User: How does a binder grip a site where exposed hydrophobic side chains lie among positively charged arginines? The target is a DnaD domain-containing protein from Bacillaceae, and the binder is a 94-residue minibinder.

Target sequence: MVEAKKELSLIEYCKYATPTEVLKAATNGNVRGLDMLALRMVMARNKLPVEVVNVMIVYFFKTFANTVYDRNDLLKIYDHWLKHNVQTFVQAKQMTATDIHTILKKTDPA

Starting binder: SPVTPEEVYRELEEVVNEYASLLNEGKDEIGNKNLLNDLKFIKTVIEEVPEPSEMLLDFLRFIELIEEAIKEISPQEILREAQDFVEKARRELQ

This is the structural model for those sequences.
């Protein structure tokens, strides 16, 4: 019950939580070491605001938390949002309306 | 700050242990997919290091070996090779 309510409010949480807190919430506490390493790499890029990164985490794990997922796809989403000047929480929320698989197909390397 | 060989080792050990666990549950196909995705990400991490140590390059070469071998050898053979490499890396870090 508490976990389901927290999941329903994850986007709102993004406005004030740390990326680590958002990651823990989005994965239901099942954070792997590679997830922390991926977060470290994302934050080191330092080109998107923290609240935008938080929304990106929720966007990714909403689709992929219970699947075999590719953490390089998280980096692809980061680069896509940066290229499209996603710089605010509202813009990030708007980006989540797009099917994530559409973004991942477009970011294949040449 | 660039990733260190000790950090990559710990993540590689975790990845191999999870692979072993999935194989033990009979989840070979899921295990192989998860292993490949995890190794691909570790490779990305190493490739972002500006001046990688020889040990990091050994990790990279091993990952590439597994990526090719998984197409042709059984999951149990992959697990054995991965466990042997992790043990070798552990000794090298001492």
């Amino acid at each position: 019950m508490v976990e389901a309510k927290k999941e329903l409010s994850l986007i709102e949480y993004c406005k004030y939580a740390t990326p680590t807190e958002v990651l823990k919430a989005a994965t239901n506490g099942n954070v792997r070491g590679l997830d922390m390493l991926a977060l470290r790499m994302v934050m080191a890029r330092n080109k998107l605001p923290v609240e935008v990164v938080n929304v990106m985490i929720v966007y990714f794990f909403k689709t992929f938390a219970n699947t075999v997922y590719d953490r390089n796809d998280l980096l692809k989403i980061y680069d896509h949002w940066l290229k499209h000047n996603v710089q605010t929480f509202v813009q990030a929320k708007q980006m989540t309306a797009t099917d994530i698989h559409t973004i991942l197909k477009k970011t294949d390397p040449a | 700050s660039p990733v260190t060989p000790e950090e990559v080792y710990r993540e590689l050990e975790e990845v191999v242990n999870e692979y072993a666990s999935l194989l033990n549950e009979g989840k070979d196909e899921i295990g192989n997919k998860n292993l490949l995705n995890d190794l691909k990400f570790i490779k990305t991490v190493i490739e972002e290091v500006p001046e990688p140590s020889e040990m990091l390059l050994d990790f990279l070469r091993f990952i590439e070996l597994i990526e090719e071998a998984i197409k042709e050898i059984s999951p149990q053979e992959i697990l054995r090779e991965a466990q042997d490499f992790v043990e070798k890396a552990r000794r090298e870090l001492q």

Reply: It has to cover the nonpolar surface while leaving the charged groups with partners or access to water. Every structure and outcome here comes from computation, with no laboratory measurement behind it.

User: What happens when the binder's Glu48, in helix 2, goes to Ile?

Reply: Predicted binding is essentially unchanged. Glu48 lies against the target's Met41 and forms a salt bridge with its Arg45, whereas Ile only grazes Met41. The binder's Ser1 also loses a hydrogen bond to target Arg40. The salt bridge appears dispensable, but the swap gains nothing, so the starting design remains the current lead.

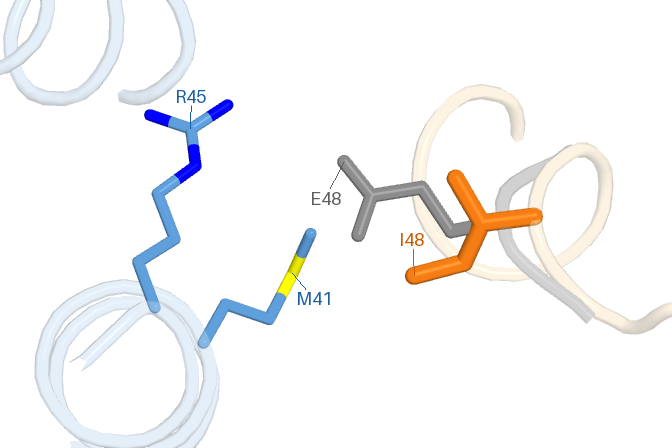
Glu48 to Ile beside target Met41 and Arg45, with the old side chain gray, the new one orange and target residues blue. Only one of the repeated predictions is pictured each time, with dashes for its possible hydrogen bonds; a bond that most other predictions lack is treated as absent in the text.

User: And Thr44 to Asp, a turn earlier on that helix?

Reply: This design is predicted to bind far more weakly. Thr44 touches the target's Asn72 and hydrogen-bonds to it. With Asp, no reliable complex emerges, so the new contacts are unknown. A charge may be costly to bury where a small neutral hydroxyl fits.

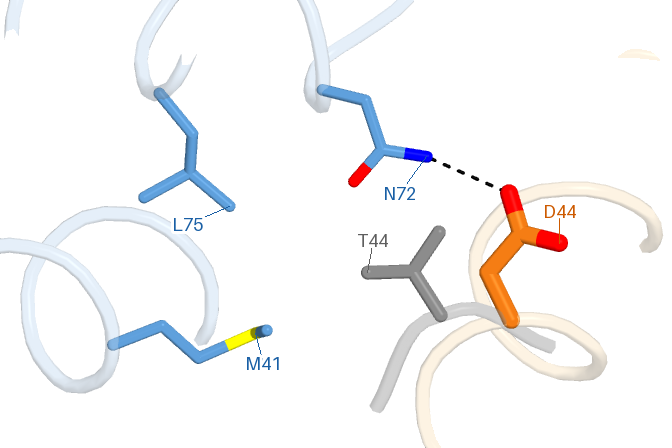
Thr44 to Asp near target Met41, Asn72 and Leu75.

User: What about Glu7 to Asn with Ile30 to Met?

Reply: Predicted binding is much weaker, and the binder's placement becomes uncertain. In the current lead, Glu7 on helix 1 pairs with the target's Arg40, while Ile30 on helix 2 just brushes its Val68. Neutral Asn cannot make that salt bridge, a plausible cost, though either swap could contribute.

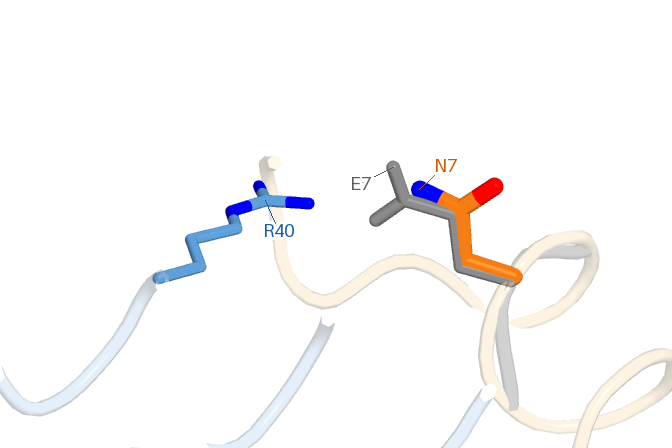
Glu7 to Asn by target Arg40, overlaid on the earlier design's pose.

User: How do Glu11 to Arg and Asp38 to Lys fare together?

Reply: They make predicted binding far weaker. Glu11, on helix 1, rests on target Gly33 and Leu34 and hydrogen-bonds to the Leu34 backbone. Asp38, on helix 2, touches the same leucine and forms salt bridges with target Arg32 and Arg71. The variant has no dependable arrangement, perhaps because those arginines repel the new positive charges.

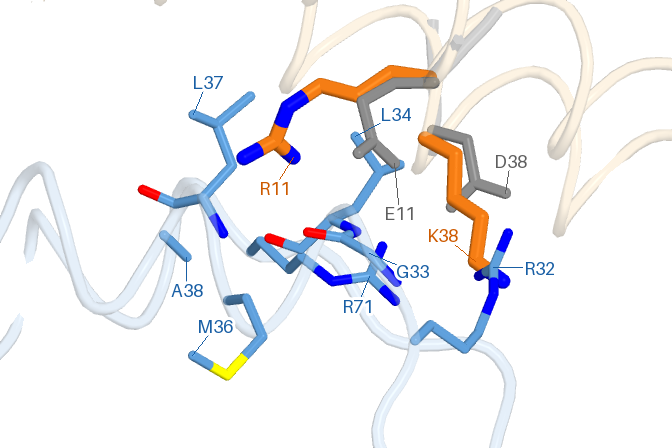
Glu11 to Arg and Asp38 to Lys on the earlier design's pose, around target Arg32, Leu34 and Arg71.

User: Suppose Lys33 goes to Phe and Asp38 to Ile?

Reply: Much weaker binding is predicted. The binder's Lys33, on helix 2, normally leans on target Val68, but the new side chains cannot be placed with confidence. Ile at 38 offers the two arginines no polar partner, which may be part of the penalty.

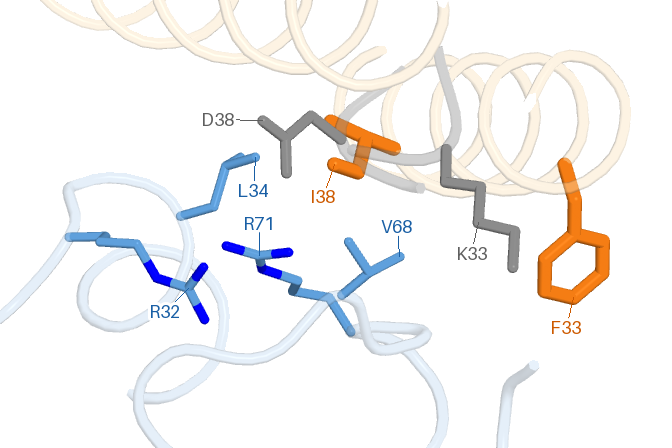
Lys33 to Phe and Asp38 to Ile with target Arg32, Leu34, Val68 and Arg71.

User: What does Leu65 to Arg do?

Reply: Predicted binding becomes far stronger, and this design is now the current lead. Position 65 is on the binder's helix 3, where neither Leu nor Arg keeps in contact with the target. The contacts do not explain the gain.

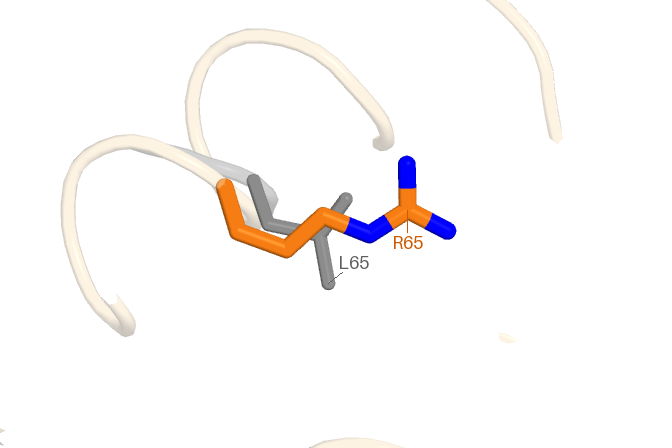
Leu65 to Arg, with no target residue near enough to draw.

User: With Arg65 carried forward, what about Glu11 to Ser?

Reply: That weakens predicted binding. The short Ser only skims target Gly33, Leu34 and Leu37 and lacks Glu's hydrogen bond to the Leu34 backbone, suggesting that reach matters. Elsewhere, the binder's Val3 and Glu14 gain contacts, while its Lys33 and Asn37 lose their packing against the target loop from Val68 to Asp70.

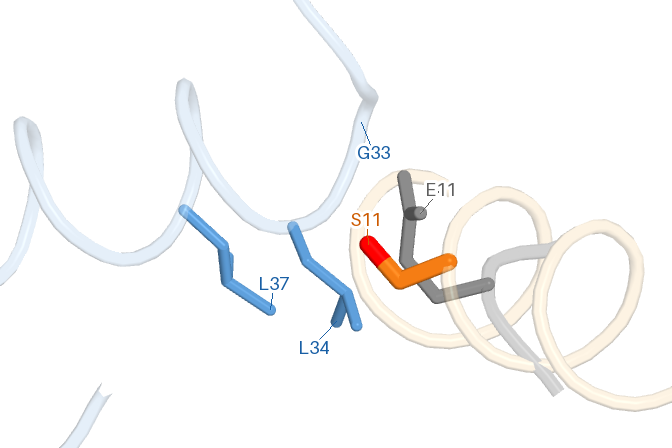
Glu11 to Ser beside target Gly33, Leu34 and Leu37.

User: And Ile42 to Met with Thr44 to Ile, both on helix 2?

Reply: The prediction is weaker binding. Met42 meets target Leu34 just as Ile did, but Ile44 gives up the hydrogen bond to target Asn72 and hardly reaches it or Met41. Some packing against target Tyr69 and Asp70 also goes. The missing hydroxyl is a likely factor, though this pair cannot isolate it.

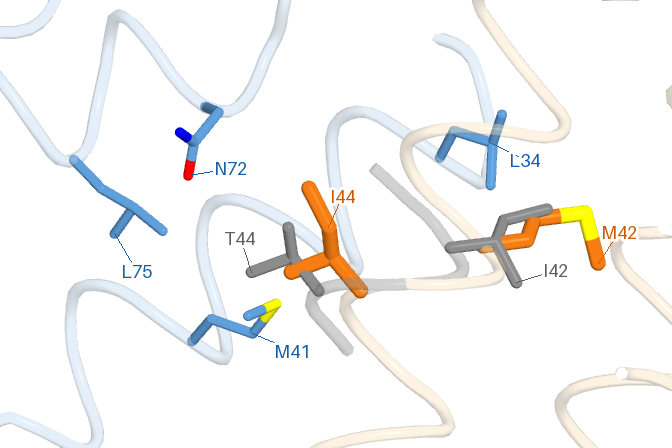
Ile42 to Met and Thr44 to Ile among target Leu34, Met41, Asn72 and Leu75.

User: What follows from Ser1 to Gln plus Val15 to Lys?

Reply: Predicted binding weakens sharply. At the binder's N-terminus, Gln1 keeps the backbone hydrogen bond to target Arg40 but lacks Ser's additional one. On helix 1, Lys15 presses on target Leu34, where Val only brushed it and Arg32. The binder also loses Glu11's hydrogen bond and Glu18's salt bridge to Arg32, so the long, positive Lys may disturb its neighbours.

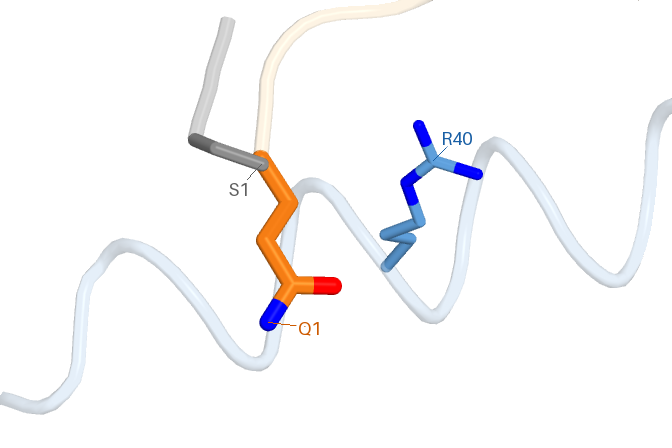
Ser1 to Gln next to target Arg40.

User: How about Glu11 to Val and Ile30 to Leu?

Reply: Binding is expected to be weaker. Val11 covers target Gly33, Leu34 and Leu37, but its side chain cannot hydrogen-bond, and Leu30 loses Ile's faint contact with target Val68. The binder's Glu14 gains a bond to the Gly33 backbone, while its Asn37 leaves target Asp70. Nonpolar contact seems an incomplete substitute for Glu11's carboxylate.

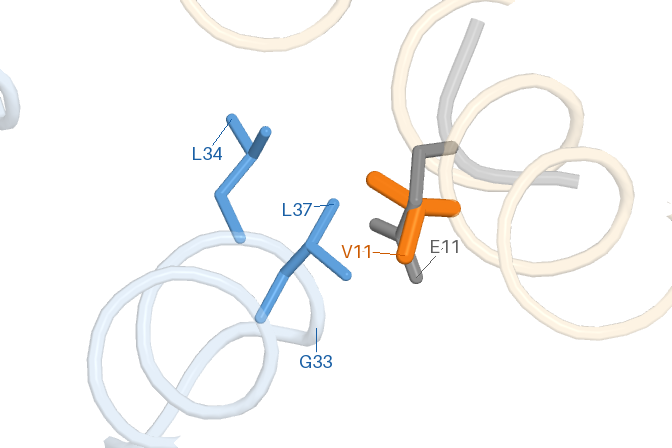
Glu11 to Val against target Gly33, Leu34 and Leu37.

User: What of Lys33 to Ala with Asp38 to His?

Reply: This pair gives stronger predicted binding and joins Arg65 in the current lead. His38 replaces the salt bridges to target Arg32 and Arg71 with hydrogen bonds and still touches Leu34, so a negative charge appears unnecessary here. Ala33 lets go of target Val68. The binder's Asn37 moves its packing from Tyr69 and Asp70 onto that valine and bonds to the Tyr69 backbone. Neither swap can take the credit alone.

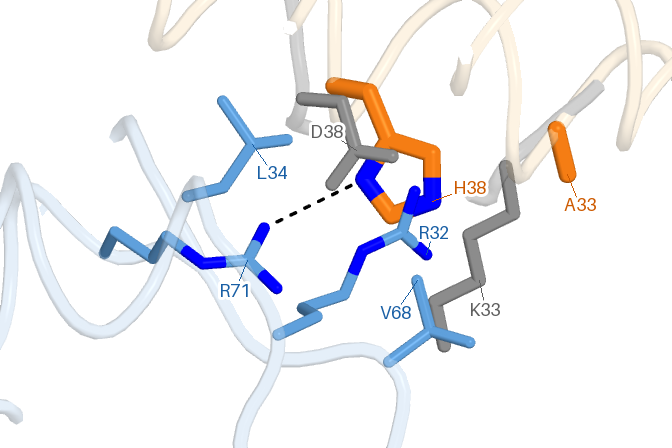
Lys33 to Ala and Asp38 to His with target Arg32, Leu34, Val68 and Arg71.

User: From there, what do Glu14 to Lys and Asn37 to Glu do?

Reply: Predicted binding is far weaker, with no trustworthy complex. In the current lead, Glu14 on helix 1 lightly touches target Arg32, and Asn37 on helix 2 holds target Val68 and Tyr69. Both swaps could bring like charges together: Lys near Arg32, and Glu near target Asp70.

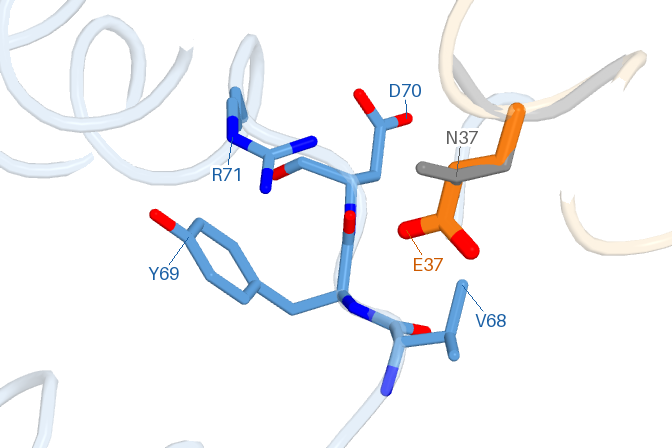
Asn37 to Glu on the earlier design's pose, beside target Val68, Tyr69, Asp70 and Arg71.

User: And Asn37 to Arg with His38 to Gln?

Reply: Modelled binding comes out much weaker. Asn37 bonds to the target's Tyr69 backbone and His38 to its Arg32 and Arg71, but the variant's structure is too uncertain to show what replaces those bonds. Another arginine may be unwelcome near Arg71, though Gln could also be responsible.

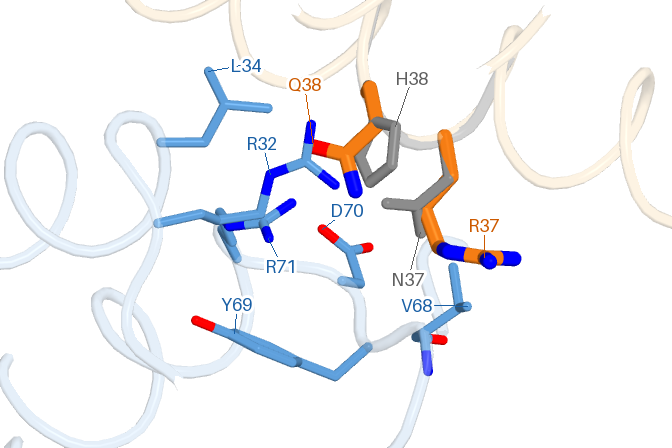
Asn37 to Arg and His38 to Gln on the earlier design's pose, near target Arg32, Tyr69, Asp70 and Arg71.

User: What if Glu11 and Asn37 both go to Asp?

Reply: The design has far weaker predicted binding and no convincing docked position. Asp11 keeps the charge but is one carbon shorter, possibly too short for the bond to the target's Leu34 backbone. Asp37 replaces the neutral partner of target Tyr69 with an acid that neighbouring Asp70 may repel.

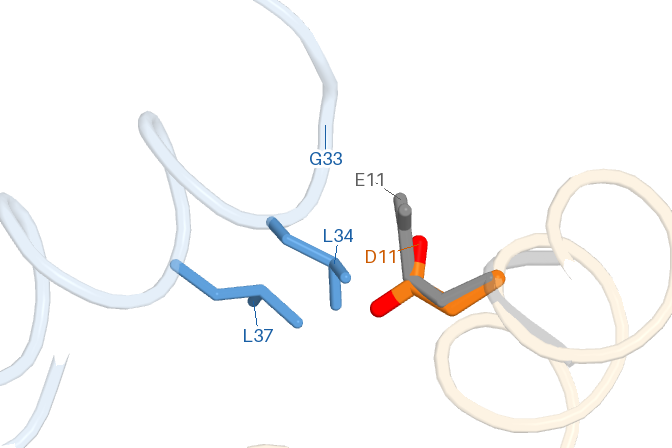
Glu11 to Asp on the earlier design's pose, by target Gly33, Leu34 and Leu37.

User: How does Asn37 to Phe with His38 to Ser compare?

Reply: Predicted binding is stronger, making this the current lead. Phe37 gives up the backbone hydrogen bond but spreads across target Val68, Tyr69 and Asp70. Ser38 drops His's bonds to the arginines and only grazes target Leu34 and Arg71. The binder's Val15, Phe41 and Val45 gain packing on target Leu34, Asn72 and Leu37, respectively. A broad ring beside a small residue may let the helices settle closer, though the two effects cannot be separated.

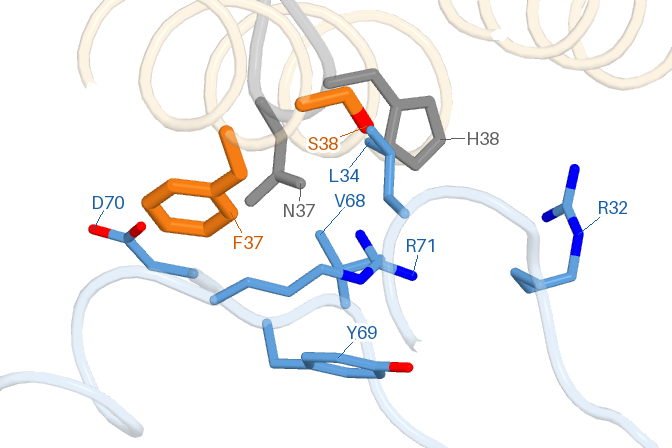
Asn37 to Phe and His38 to Ser with target Arg32, Leu34 and Val68 through Arg71.

User: On that background, what about Glu11 to Tyr and Thr44 to Leu?

Reply: Together they weaken predicted binding. Tyr11 lies over target Gly33, Leu34 and Leu37, and Leu44 still meets target Asn72, but both positions lose their hydrogen bonds. The binder's Glu14 and Glu18 also lose their salt bridges to target Arg32, and its Phe41 comes off Leu34. Added bulk apparently fails to repay those losses.

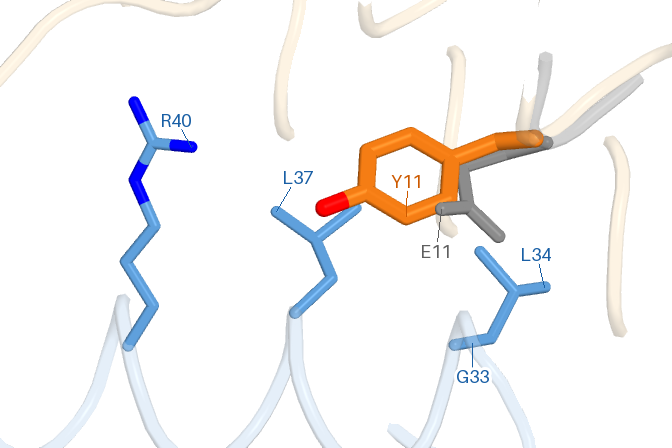
Glu11 to Tyr near target Gly33, Leu34, Leu37 and Arg40.

User: What about Glu7 to Leu alone?

Reply: Weaker binding is predicted. Glu's salt bridge with target Arg40 gives way to glancing contact with Arg40 and Leu37. As the only swap, it supports the inference that this charge pair matters.

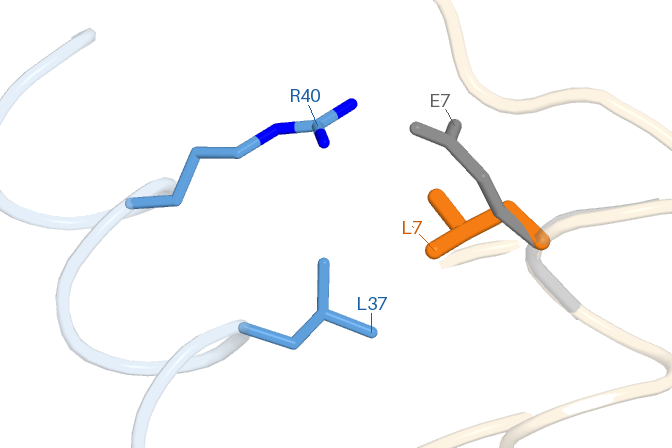
Glu7 to Leu beside target Leu37 and Arg40.

User: And Glu14 to Asp with Phe37 to Gln?

Reply: Predicted binding is much weaker. In the current lead, Glu14 forms a salt bridge with target Arg32 and bonds to the Gly33 backbone, while the shorter Asp makes no lasting contact. Gln37 touches the same three loop residues as Phe. Lost reach at 14, lost aromatic surface at 37, or both could account for it.

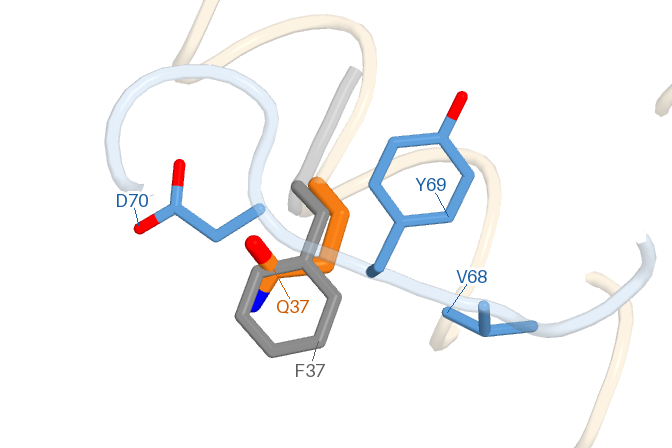
Phe37 to Gln against target Val68, Tyr69 and Asp70.

User: Which design ranks highest overall?

Reply: The one combining Lys33 to Ala, Asn37 to Phe, Asp38 to Ser and Leu65 to Arg, which is predicted to bind far more strongly than the start.

Its sequence: SPVTPEEVYRELEEVVNEYASLLNEGKDEIGNANLLFSLKFIKTVIEEVPEPSEMLLDFLRFIERIEEAIKEISPQEILREAQDFVEKARRELQ

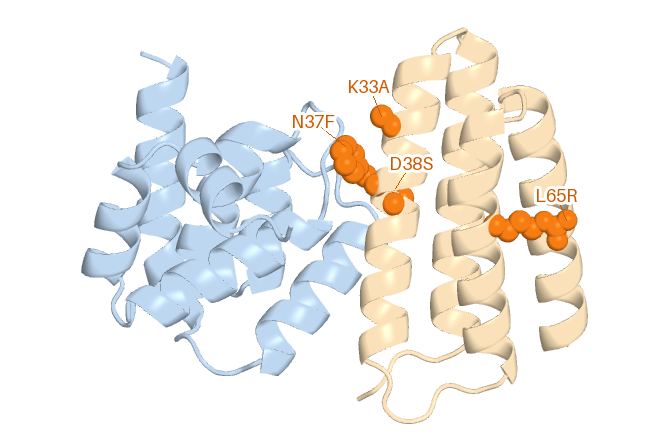
The whole final complex, target pale blue and binder pale orange, with side chains that differ from the start as orange spheres.

User: So what does this target want from a binder?

Reply: The predictions favor a nonpolar centre ringed by well-placed polar groups. The binder's Phe41, with Val15, Ile42 and Val45, covers the target's Leu34, Leu37, Ala38 and Met41. On helix 1, glutamates supply charge and reach: Glu7 for target Arg40, Glu14 and Glu18 for Arg32, and Glu11 for the Leu34 backbone. On helix 2, they favor Thr44's hydroxyl for target Asn72, and an aromatic residue at 37 over the Val68 loop together with a small polar one at 38. Arg65 helps greatly, for reasons the interface does not reveal.

The predictions argue against replacing Glu7, Glu11 or Thr44. They also disfavor positive charges at binder positions 11, 14, 15 and 38, and either charge at 37, although that evidence comes entirely from paired swaps.